Mutating an antibody Fv against an archaeal DUF424 protein

The surface covered by the antibody was a largely hydrophobic stretch of beta strands, running out to the C-terminus, on a DUF424 domain-containing protein from a Thermoprotei archaeon.

Target sequence: MKNMCYVKVHEVRGEVVVSICDADLLGKKFKQGNIVIDFSSSFFGGKLMEIDQALALLEAATIASLFGENVINRAIEKGLLSKDAPIKVAGIPHVQLIR

Starting Fv: VH: QVQLVQSGAEVKKPGSSVKVSCKASGGAFNALPSSWVRQAPGQGLEWMGWIIPMIGMLNYAQKFQGRVIITADESSNTAYMELNSLKSEDTAVYYCAKGKPIRSKSKPWEPIGEYGIWGQGTMVTVSS VL: DIVLTQTPLSLPVSLGDQASISCRSSQSLLSSNGNTYLHWYLQKPGQSPKLLIYKVSNRDSGVPDRFSGSGSGTDFTLKISRVEAEDLGVYFCSQQPENGPYTFGAGTKLELK

Backbone model:
């Protein structure tokens, strides 16, 4: 369970966007102050896979959205982002990335 | 090139609402933040909030919390900003803005950032 | 919220002058990832703002090299080495962290003497 995440790949006008969230976030909605995050099945309800497999999909992407402690911690361990880059909303670390 | 085209000027009475649209031509509309910034006559710029349509994430400026509703229609590549309970102080030009992506797989990942692309602005006048 | 204070608010110049505009923040803008999300915009009369400089010192595409940005921490400067007529207008600094809130300086009007 802690090694698992949901991955969805979106192709929009020639751009490849990858969203990854910890498996236990799917279907939940969170609010902190003026920020709202909805882990809806329509956007995040892609393929269940191991986090390392999901992070490998970033090789094909130029936009990435990463959510959850397990996904984020593993991405940091792999050197994809710095320890301090993620920001927490309702206790959930996340990052929105572009290259 | 991405262009942002906004809806036309509006004249409103106090207590009413206004909904401004911002249509993007081209680019990854759904994946990038659509931000709203206003400018009262002779005044500076004031951030109102943004939406990232693809992930459903919203961020409202505290000043406008409870009065502003930012939405997007992915099928039409259009973002909307609705401001309720209008007051004369809400008279302003309303801009939509988006960051310019730097598309290179050889570059490091960066947070989505600065407003490189702006709409033409929509004048909203609130008077009795 | 972070407050950005621009000085001067009005900067009268002659064409060909050097110009310098200061932006000071109420707290350090250095992000934990090592970046500083401080940007400069120019708004010409009747137009939308246009990005000039992003992340302190990087010129946007098509911006002439007579524009330069510098600074760190709380103190930032935009310089124009030789003012041209097309440079007249209002300059804004802005700080735009990853999750907001975003804030803008009050603006500096670059105008002819």
């Amino acid at each position: 369970m802690k090694n698992m995440c949901y991955v969805k790949v979106h192709e929009v006008r020639g751009e490849v966007v990858v969203s990854i969230c910890d498996a236990d976030l799917l279907g939940k909605k969170f609010k902190q102050g003026n920020i709202v995050i909805d882990f809806s099945s329509s956007f995040f309800g892609g393929k269940l896979m191991e986090i390392d497999q999901a992070l490998a999909l970033l090789e094909a992407a130029t936009i990435a959205s990463l959510f959850g402690e397990n996904v984020i911690n593993r991405a940091i361990e792999k050197g994809l982002l710095s320890k301090d880059a993620p920001i927490k909303v309702a206790g959930i670390p996340h990052v929105q990335l572009i290259r | 090139q991405v262009q942002l085209v906004q809806s036309g000027a509006e004249v409103k009475k106090p207590g009413s609402s206004v909904k401004v649209s911002c249509k993007a031509s081209g680019g990854a509309f759904n994946a990038l933040p659509s931000s709203w910034v206003r400018q009262a006559p002779g005044q500076g710029l004031e951030w109102m909030g943004w939406i990232i349509p693809m992930i459903g994430m919203l961020n409202y400026a505290q000043k406008f919390q409870g009065r502003v509703i930012i939405t997007a229609d992915e099928s039409s590549n259009t973002a909307y900003m609705e401001l309720n309970s209008l007051k004369s102080e809400d008279t302003a030009v309303y801009y939509c803005a988006k960051g310019k992506p730097i598309r290179s797989k050889s570059k490091p990942w960066e947070p989505i950032g600065e407003y490189g692309i702006w709409g033409q602005g929509t004048m909203v006048t609130v008077s009795s | 919220d972070i407050v950005l204070t621009q000085t001067p608010l009005s900067l009268p110049v002659s064409l060909g002058d050097q110009a310098s505009i200061s932006c000071r923040s109420s707290q350090s803008l250095l992000s934990s990832n090592g970046n500083t999300y401080l940007h400069w915009y120019l708004q010409k009369p009747g137009q939308s703002p246009k990005l000039l400089i992003y992340k302190v010192s990087n010129r946007d595409s098509g911006v002439p090299d007579r524009f330069s940005g510098s600074g760190s921490g709380t103190d930032f400067t935009l310089k124009i080495s030789r003012v041209e007529a097309e440079d007249l207008g209002v300059y804004f600094c802005s700080q735009q962290p990853e999750n907001g809130p975003y804030t803008f300086g009050a603006g500096t009007k670059l105008e002819l003497k």

All structures and binding outcomes were computed rather than measured. Antibody residues carry HC (heavy chain) or LC (light chain), numbered sequentially along each chain; unprefixed residues belong to the target.

Initially, the second heavy-chain loop, CDR-H2, set HC Ile55 against Phe44 and Phe67, while CDR-H3 gathered around Leu97 and Ile98. Each candidate was made from, and compared with, the best design so far, called the parent.

1. HC Met57 to Phe with HC Lys107 to Arg was predicted to be neutral for binding. The ring exchanged methionine's contacts with Ile37 and His94 for Val89, apparently an even trade, and either basic side chain only grazed Arg99. The parent stayed.

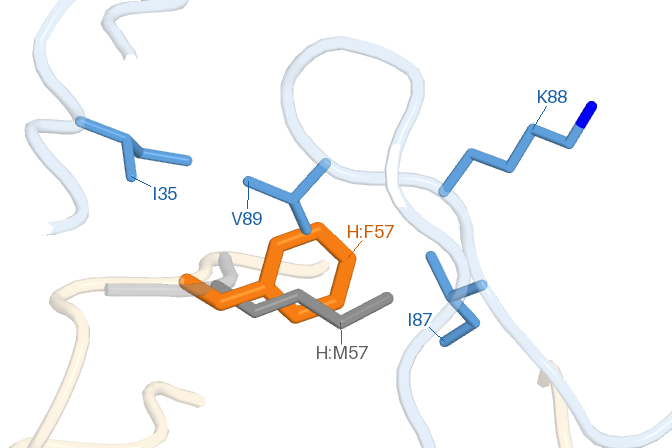
HC Met57 to Phe near Ile35 and Val89, parent overlaid on the new pose, with the old side chain gray, the new orange and target residues blue. Only one of the repeated predictions is pictured each time, with dashes for its possible hydrogen bonds; only those that persist from model to model count as bonds in the text.

2. With HC Asn59 to Lys, HC Pro101 to Ala and HC Arg103 to Lys, expected binding was weaker than the parent's. The arginine had rested on Ile98, while the other two contributed little contact. No reliable pose emerged, but keeping a positive charge was evidently insufficient in this combination.

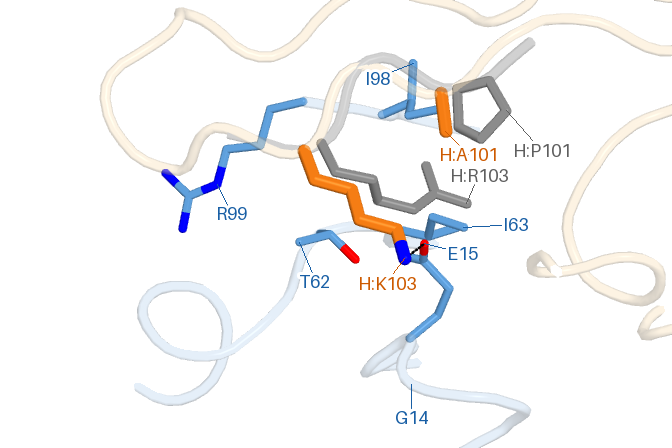
HC Arg103 to Lys and HC Pro101 to Ala near Glu15 and Ile98.

3. HC Pro111 to Trp with LC Asn99 to Val was modelled as binding-neutral and was not kept. Valine reached Ile35, while tryptophan only brushed the target. The pose shifted, and gains such as HC Pro108 on Leu97 may have offset losses such as HC Ile52 on Gln96.

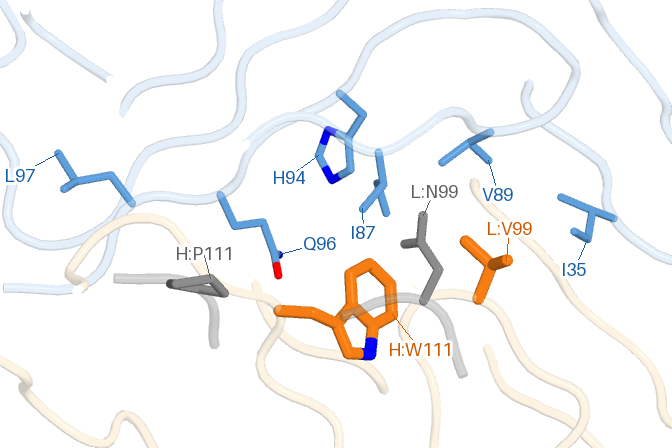
LC Asn99 to Val and HC Pro111 to Trp near Ile35, His94 and Gln96.

4. By the model's reckoning, HC Ala28 to Asp with HC Arg103 to Glu made a weaker binder. Alanine had lain at the edge of Val12, Glu15 and Ile63. The new carboxylates might have repelled Glu15, although the candidate's placement was too uncertain to tell.

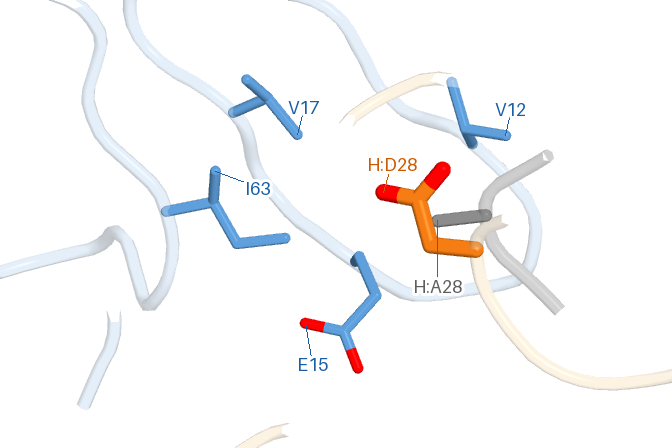
HC Ala28 to Asp near Val12, Glu15 and Ile63.

5. Bearing HC Leu58 to Met, HC Lys105 to Tyr and HC Trp109 to Tyr, the antibody was predicted to bind less strongly. Lysine had lain against Ala60 and Thr62, and tryptophan had covered a broad patch including Leu58, Ile63 and Leu97. Without a dependable pose, the fate of that packing was unknown.

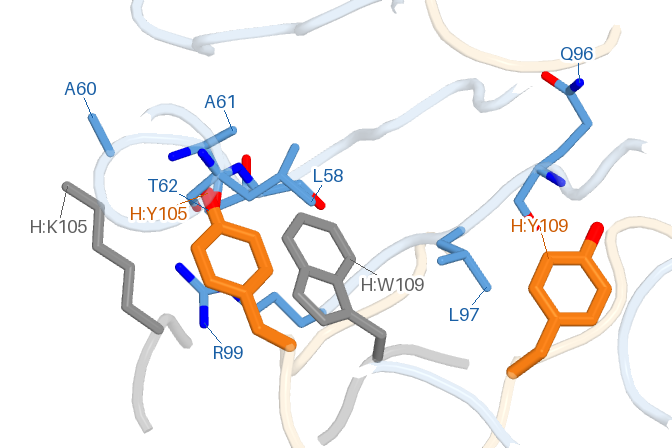
HC Trp109 to Tyr and HC Lys105 to Tyr, overlaid on the parent's pose, near Leu58, Thr62 and Leu97.

6. For computed binding, HC Gly56 to Thr, HC Arg103 to Phe and LC Asn99 to Asp were together severely detrimental. Glycine had skimmed Val36, and asparagine Ile87. A charge beside that isoleucine could have been costly, as could losing the arginine, but no trustworthy pose distinguished the causes.

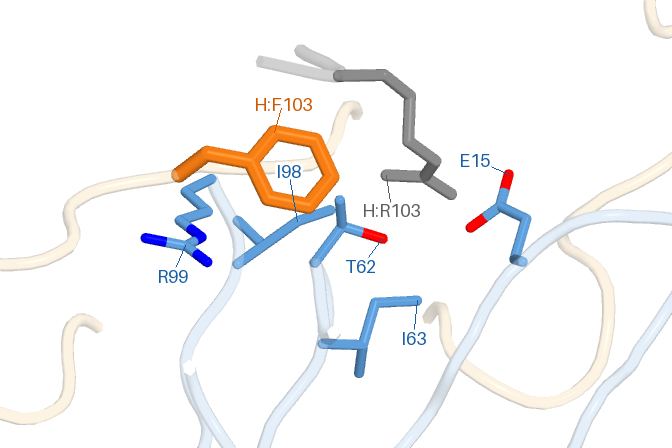
HC Arg103 to Phe, overlaid on the parent's pose, near Glu15 and Ile98.

7. HC Arg103 to Ala with HC Glu110 to Tyr was a predicted loss for binding, and the pose was uncertain. Glutamate had hydrogen-bonded to Ile98 backbone to backbone, which tyrosine could in principle also do. Suspicion therefore fell on alanine, which lacked arginine's reach toward Ile98.

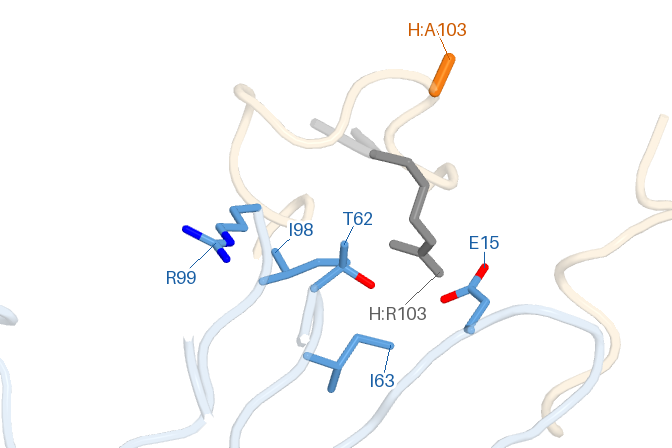
HC Arg103 to Ala, overlaid on the parent's pose, near Ile98 and Arg99.

8. For HC Ala31 to Thr with HC Arg103 to Ile, expected binding fell below the parent's. Beta-branched residues may have fitted poorly where alanine had met Val17 and arginine Ile98, though the complex could not be modelled with confidence.

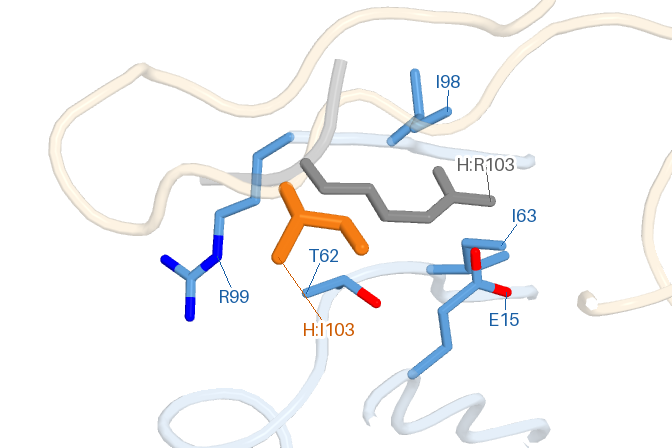
HC Arg103 to Ile near Glu15, Ile63 and Ile98.

9. The model judged HC Leu32 to Ile with HC Ile112 to Phe about as good as the parent, which was retained. Isoleucine preserved leucine's contact with Ile63. Phenylalanine kept Gln96 and Ile98 and traded Leu97 for Ile63, suggesting some tolerance of hydrophobic shape.

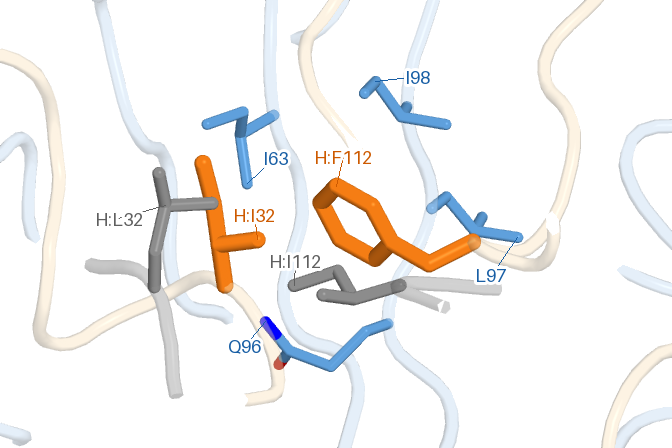
HC Ile112 to Phe and HC Leu32 to Ile near Ile63, Gln96 and Ile98.

10. Carrying HC Ala28 to Pro and HC Arg103 to Val, the antibody bound less strongly in the prediction. No convincing pose was found. Proline may have constrained CDR-H1, but removal of the arginine beside Ile98 was again a plausible cause.

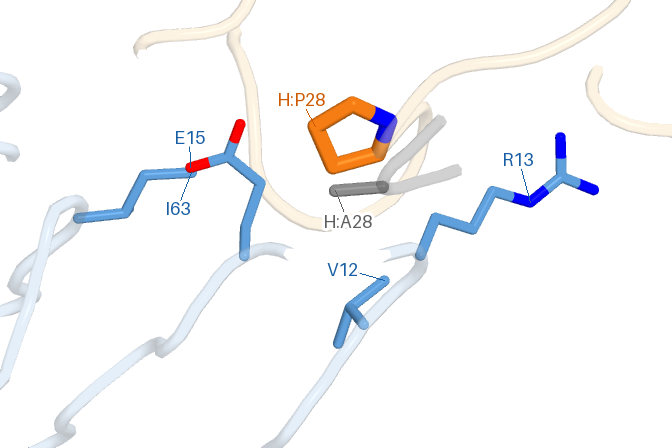
HC Ala28 to Pro near Val12, Arg13 and Glu15.

11. HC Arg103 to Trp, HC Ser104 to Tyr and LC Ser32 to His were jointly detrimental to predicted binding. The serines had scarcely reached Arg99 and Asp84, respectively. The pose was unresolved, but added aromatic bulk apparently did not compensate for the arginine.

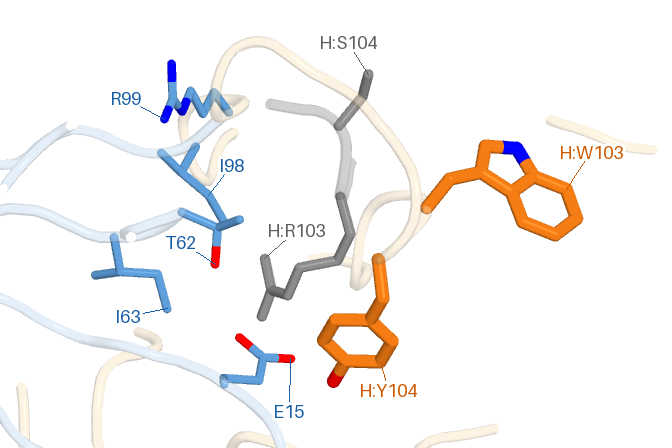
HC Arg103 to Trp and HC Ser104 to Tyr, overlaid on the parent's pose, near Ile98 and Arg99.

12. With HC Trp109 to Tyr and LC Asn99 to Leu, expected binding was stronger, and this candidate became the parent. Tyrosine retained only Leu97 from tryptophan's broad patch. Leucine, however, settled against Ile35, Ile87 and Val89, where asparagine had merely grazed Ile87. Covering this aliphatic cluster more fully than valine had in candidate 3 probably helped, although neither mutation was tested alone.

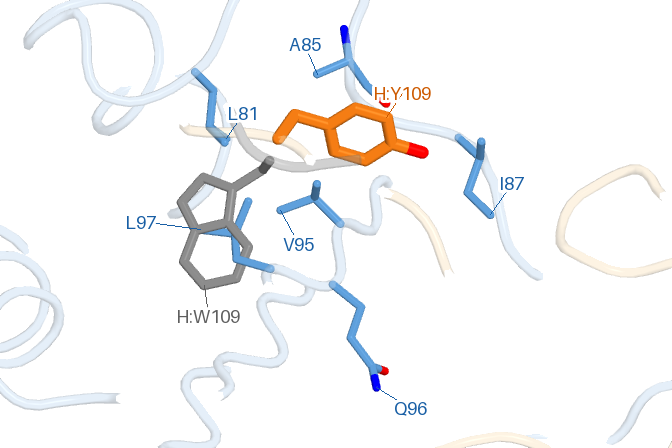
HC Trp109 to Tyr near Ala85, Val95 and Leu97, with the parent overlaid on the new pose.

13. HC Ser104 to Asn with HC Pro108 to Phe was a computed gain for binding, and both were carried forward. Proline had touched Leu81, whereas phenylalanine lay against Leu97 and Arg99, plausibly burying more surface. Asparagine made no lasting contact. Elsewhere, HC Trp50 reached Ile35 and hydrogen bonds formed to Asn34 and the Pro86 backbone, though HC Ile55 left Phe44.

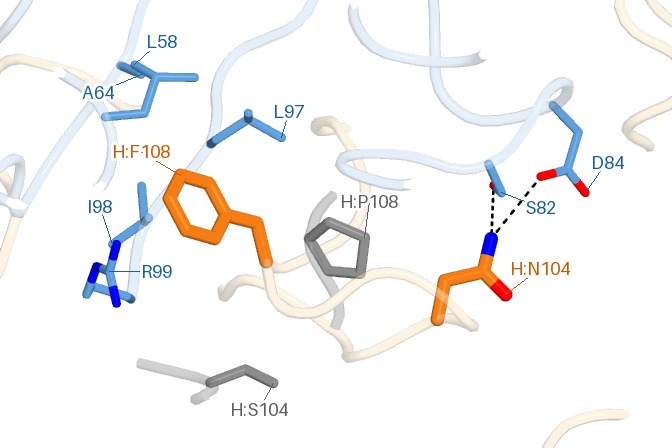
HC Pro108 to Phe and HC Ser104 to Asn near Leu97, Ile98 and Arg99.

14. By the model's estimate, HC Ala28 to Thr, HC Ile52 to Leu and HC Tyr115 to Phe made a stronger binder, which became the parent. The contacts did not explain it. Threonine gave up the packing that alanine had by then acquired on Ile98, leucine remained marginal at Gln96, and neither aromatic residue engaged the target.

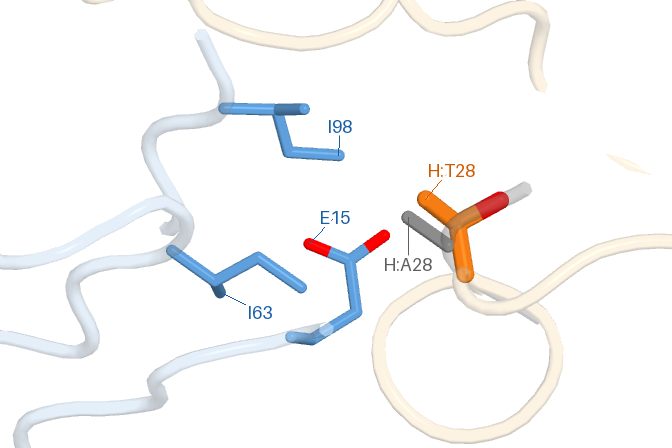
HC Ala28 to Thr near Glu15, Ile63 and Ile98.

15. Bearing HC Met57 to Tyr, LC Asn33 to Arg and LC Asn35 to Ala, the antibody was predicted to bind far less strongly. Methionine had nestled among Ile35, Ile37 and Val89, and both asparagines had hydrogen-bonded to the Asp84 backbone, with LC Asn33 also reaching that of Pro86. Disrupting these short polar links was a likely cost, though no reliable pose confirmed it.

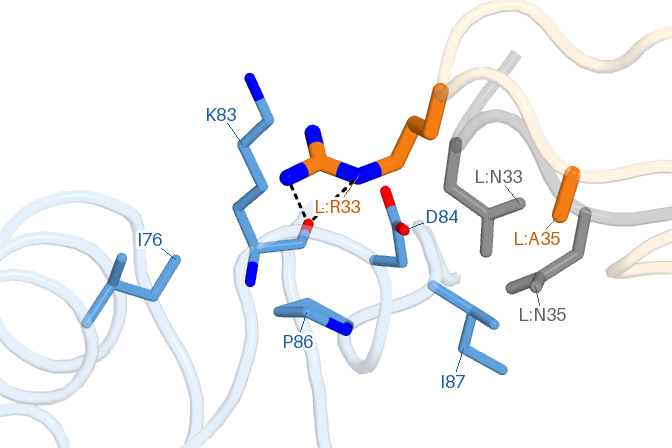
LC Asn33 to Arg and LC Asn35 to Ala near Asp84 and Pro86.

16. HC Arg103 to Pro with HC Glu110 to Leu was detrimental to modelled binding. In this parent, arginine formed a salt bridge with Glu15, leaned on Ile98 and Arg99, and hydrogen-bonded to the Arg99 backbone. Proline did none of this, and the backbone bond between HC Tyr109 and Ile98 also vanished. Leucine removed a like charge near Asp84 and met Ile87, apparently too little recompense.

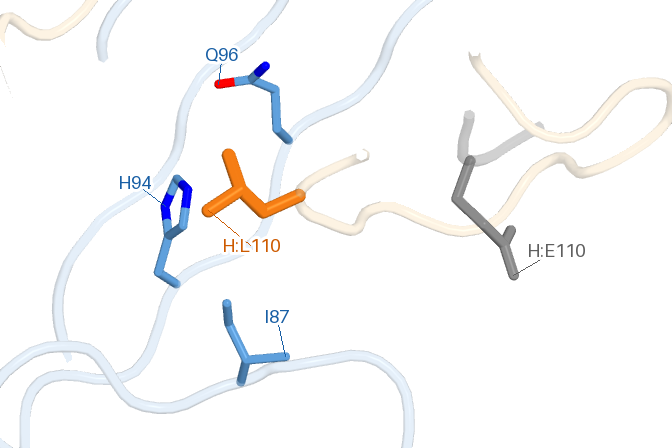
HC Glu110 to Leu near Ile87, His94 and Gln96, with the parent overlaid on the new pose.

17. For HC Met54 to Leu with HC Glu110 to Tyr, expected binding exceeded the parent's, and both were kept. Leucine held methionine's contacts with Val17 and Phe43 and added Gln96. Tyrosine lay on Ile98, whereas glutamate had sat on Ala85, close to the acidic Asp84. The pose shifted, bringing HC Asn104 onto Leu81 and the Leu80 backbone. Relieving repulsion may have helped here, where, unlike in candidates 7 and 16, HC Arg103 remained.

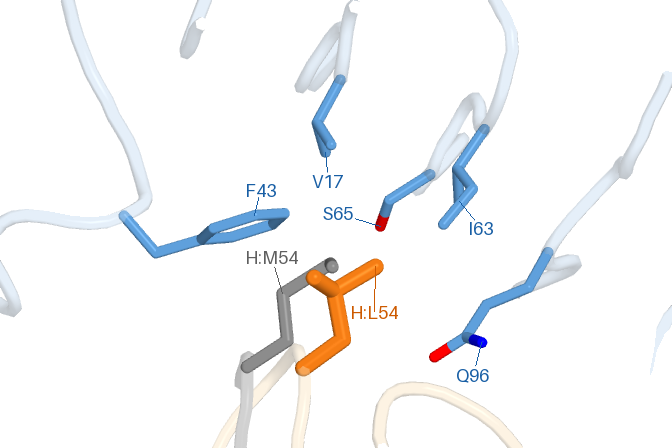
HC Met54 to Leu near Val17, Phe43 and Gln96.

18. HC Leu58 to Thr with HC Tyr109 to Trp was a large predicted loss for binding. Threonine, like leucine, hardly met the target, and tryptophan kept Ala85 while adding Val95. However, HC Asn104 and HC Lys107 both left Leu97, and the former lost its hydrogen bond to the Ser82 backbone. The larger ring may no longer have suited the remodelled loop, although threonine could have shared responsibility.

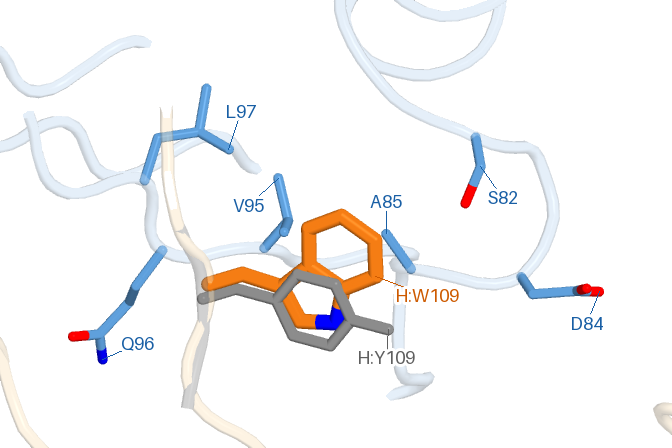
HC Tyr109 to Trp near Ser82, Ala85 and Val95.

Candidate 17 was the best overall, with predicted binding far stronger than at the start and a confidently modelled interface. It combined the mutations of candidates 12, 13, 14 and 17.

Final Fv: VH: QVQLVQSGAEVKKPGSSVKVSCKASGGTFNALPSSWVRQAPGQGLEWMGWILPLIGMLNYAQKFQGRVIITADESSNTAYMELNSLKSEDTAVYYCAKGKPIRNKSKFYYPIGEFGIWGQGTMVTVSS VL: DIVLTQTPLSLPVSLGDQASISCRSSQSLLSSNGNTYLHWYLQKPGQSPKLLIYKVSNRDSGVPDRFSGSGSGTDFTLKISRVEAEDLGVYFCSQQPELGPYTFGAGTKLELK

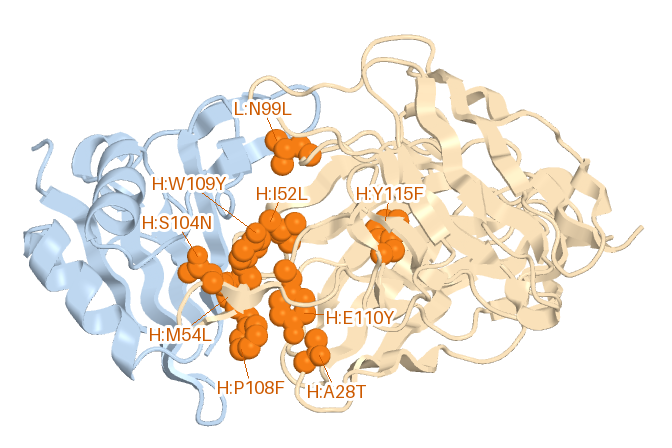
The final complex, with the target pale blue, the antibody pale orange and side chains that differ from the start as orange spheres.

The predictions favored hydrophobic cover for the target's strands. Aliphatic side chains at LC Leu99 and HC Met57 met Ile35 and Val89, while HC Leu54 and HC Ile55 covered Val17 and the phenylalanines Phe43, Phe44 and Phe67. In CDR-H3, the favored combination placed aromatics at HC Phe108, HC Tyr109 and HC Tyr110, providing a backbone hydrogen bond with Ile98 and packing against Ala85 and Ile98. Beside them, the donors HC Asn104 and HC Lys107 bonded to the target's backbone.

The predictions disfavored every candidate that replaced HC Arg103, although it never changed alone and was not among the final contacts. They also went against combinations that introduced acidic residues, removed the light-chain asparagines facing Asp84, or restored tryptophan at HC 109 in the remodelled loop. Because mutations always came in groups, each single-position preference remained an inference.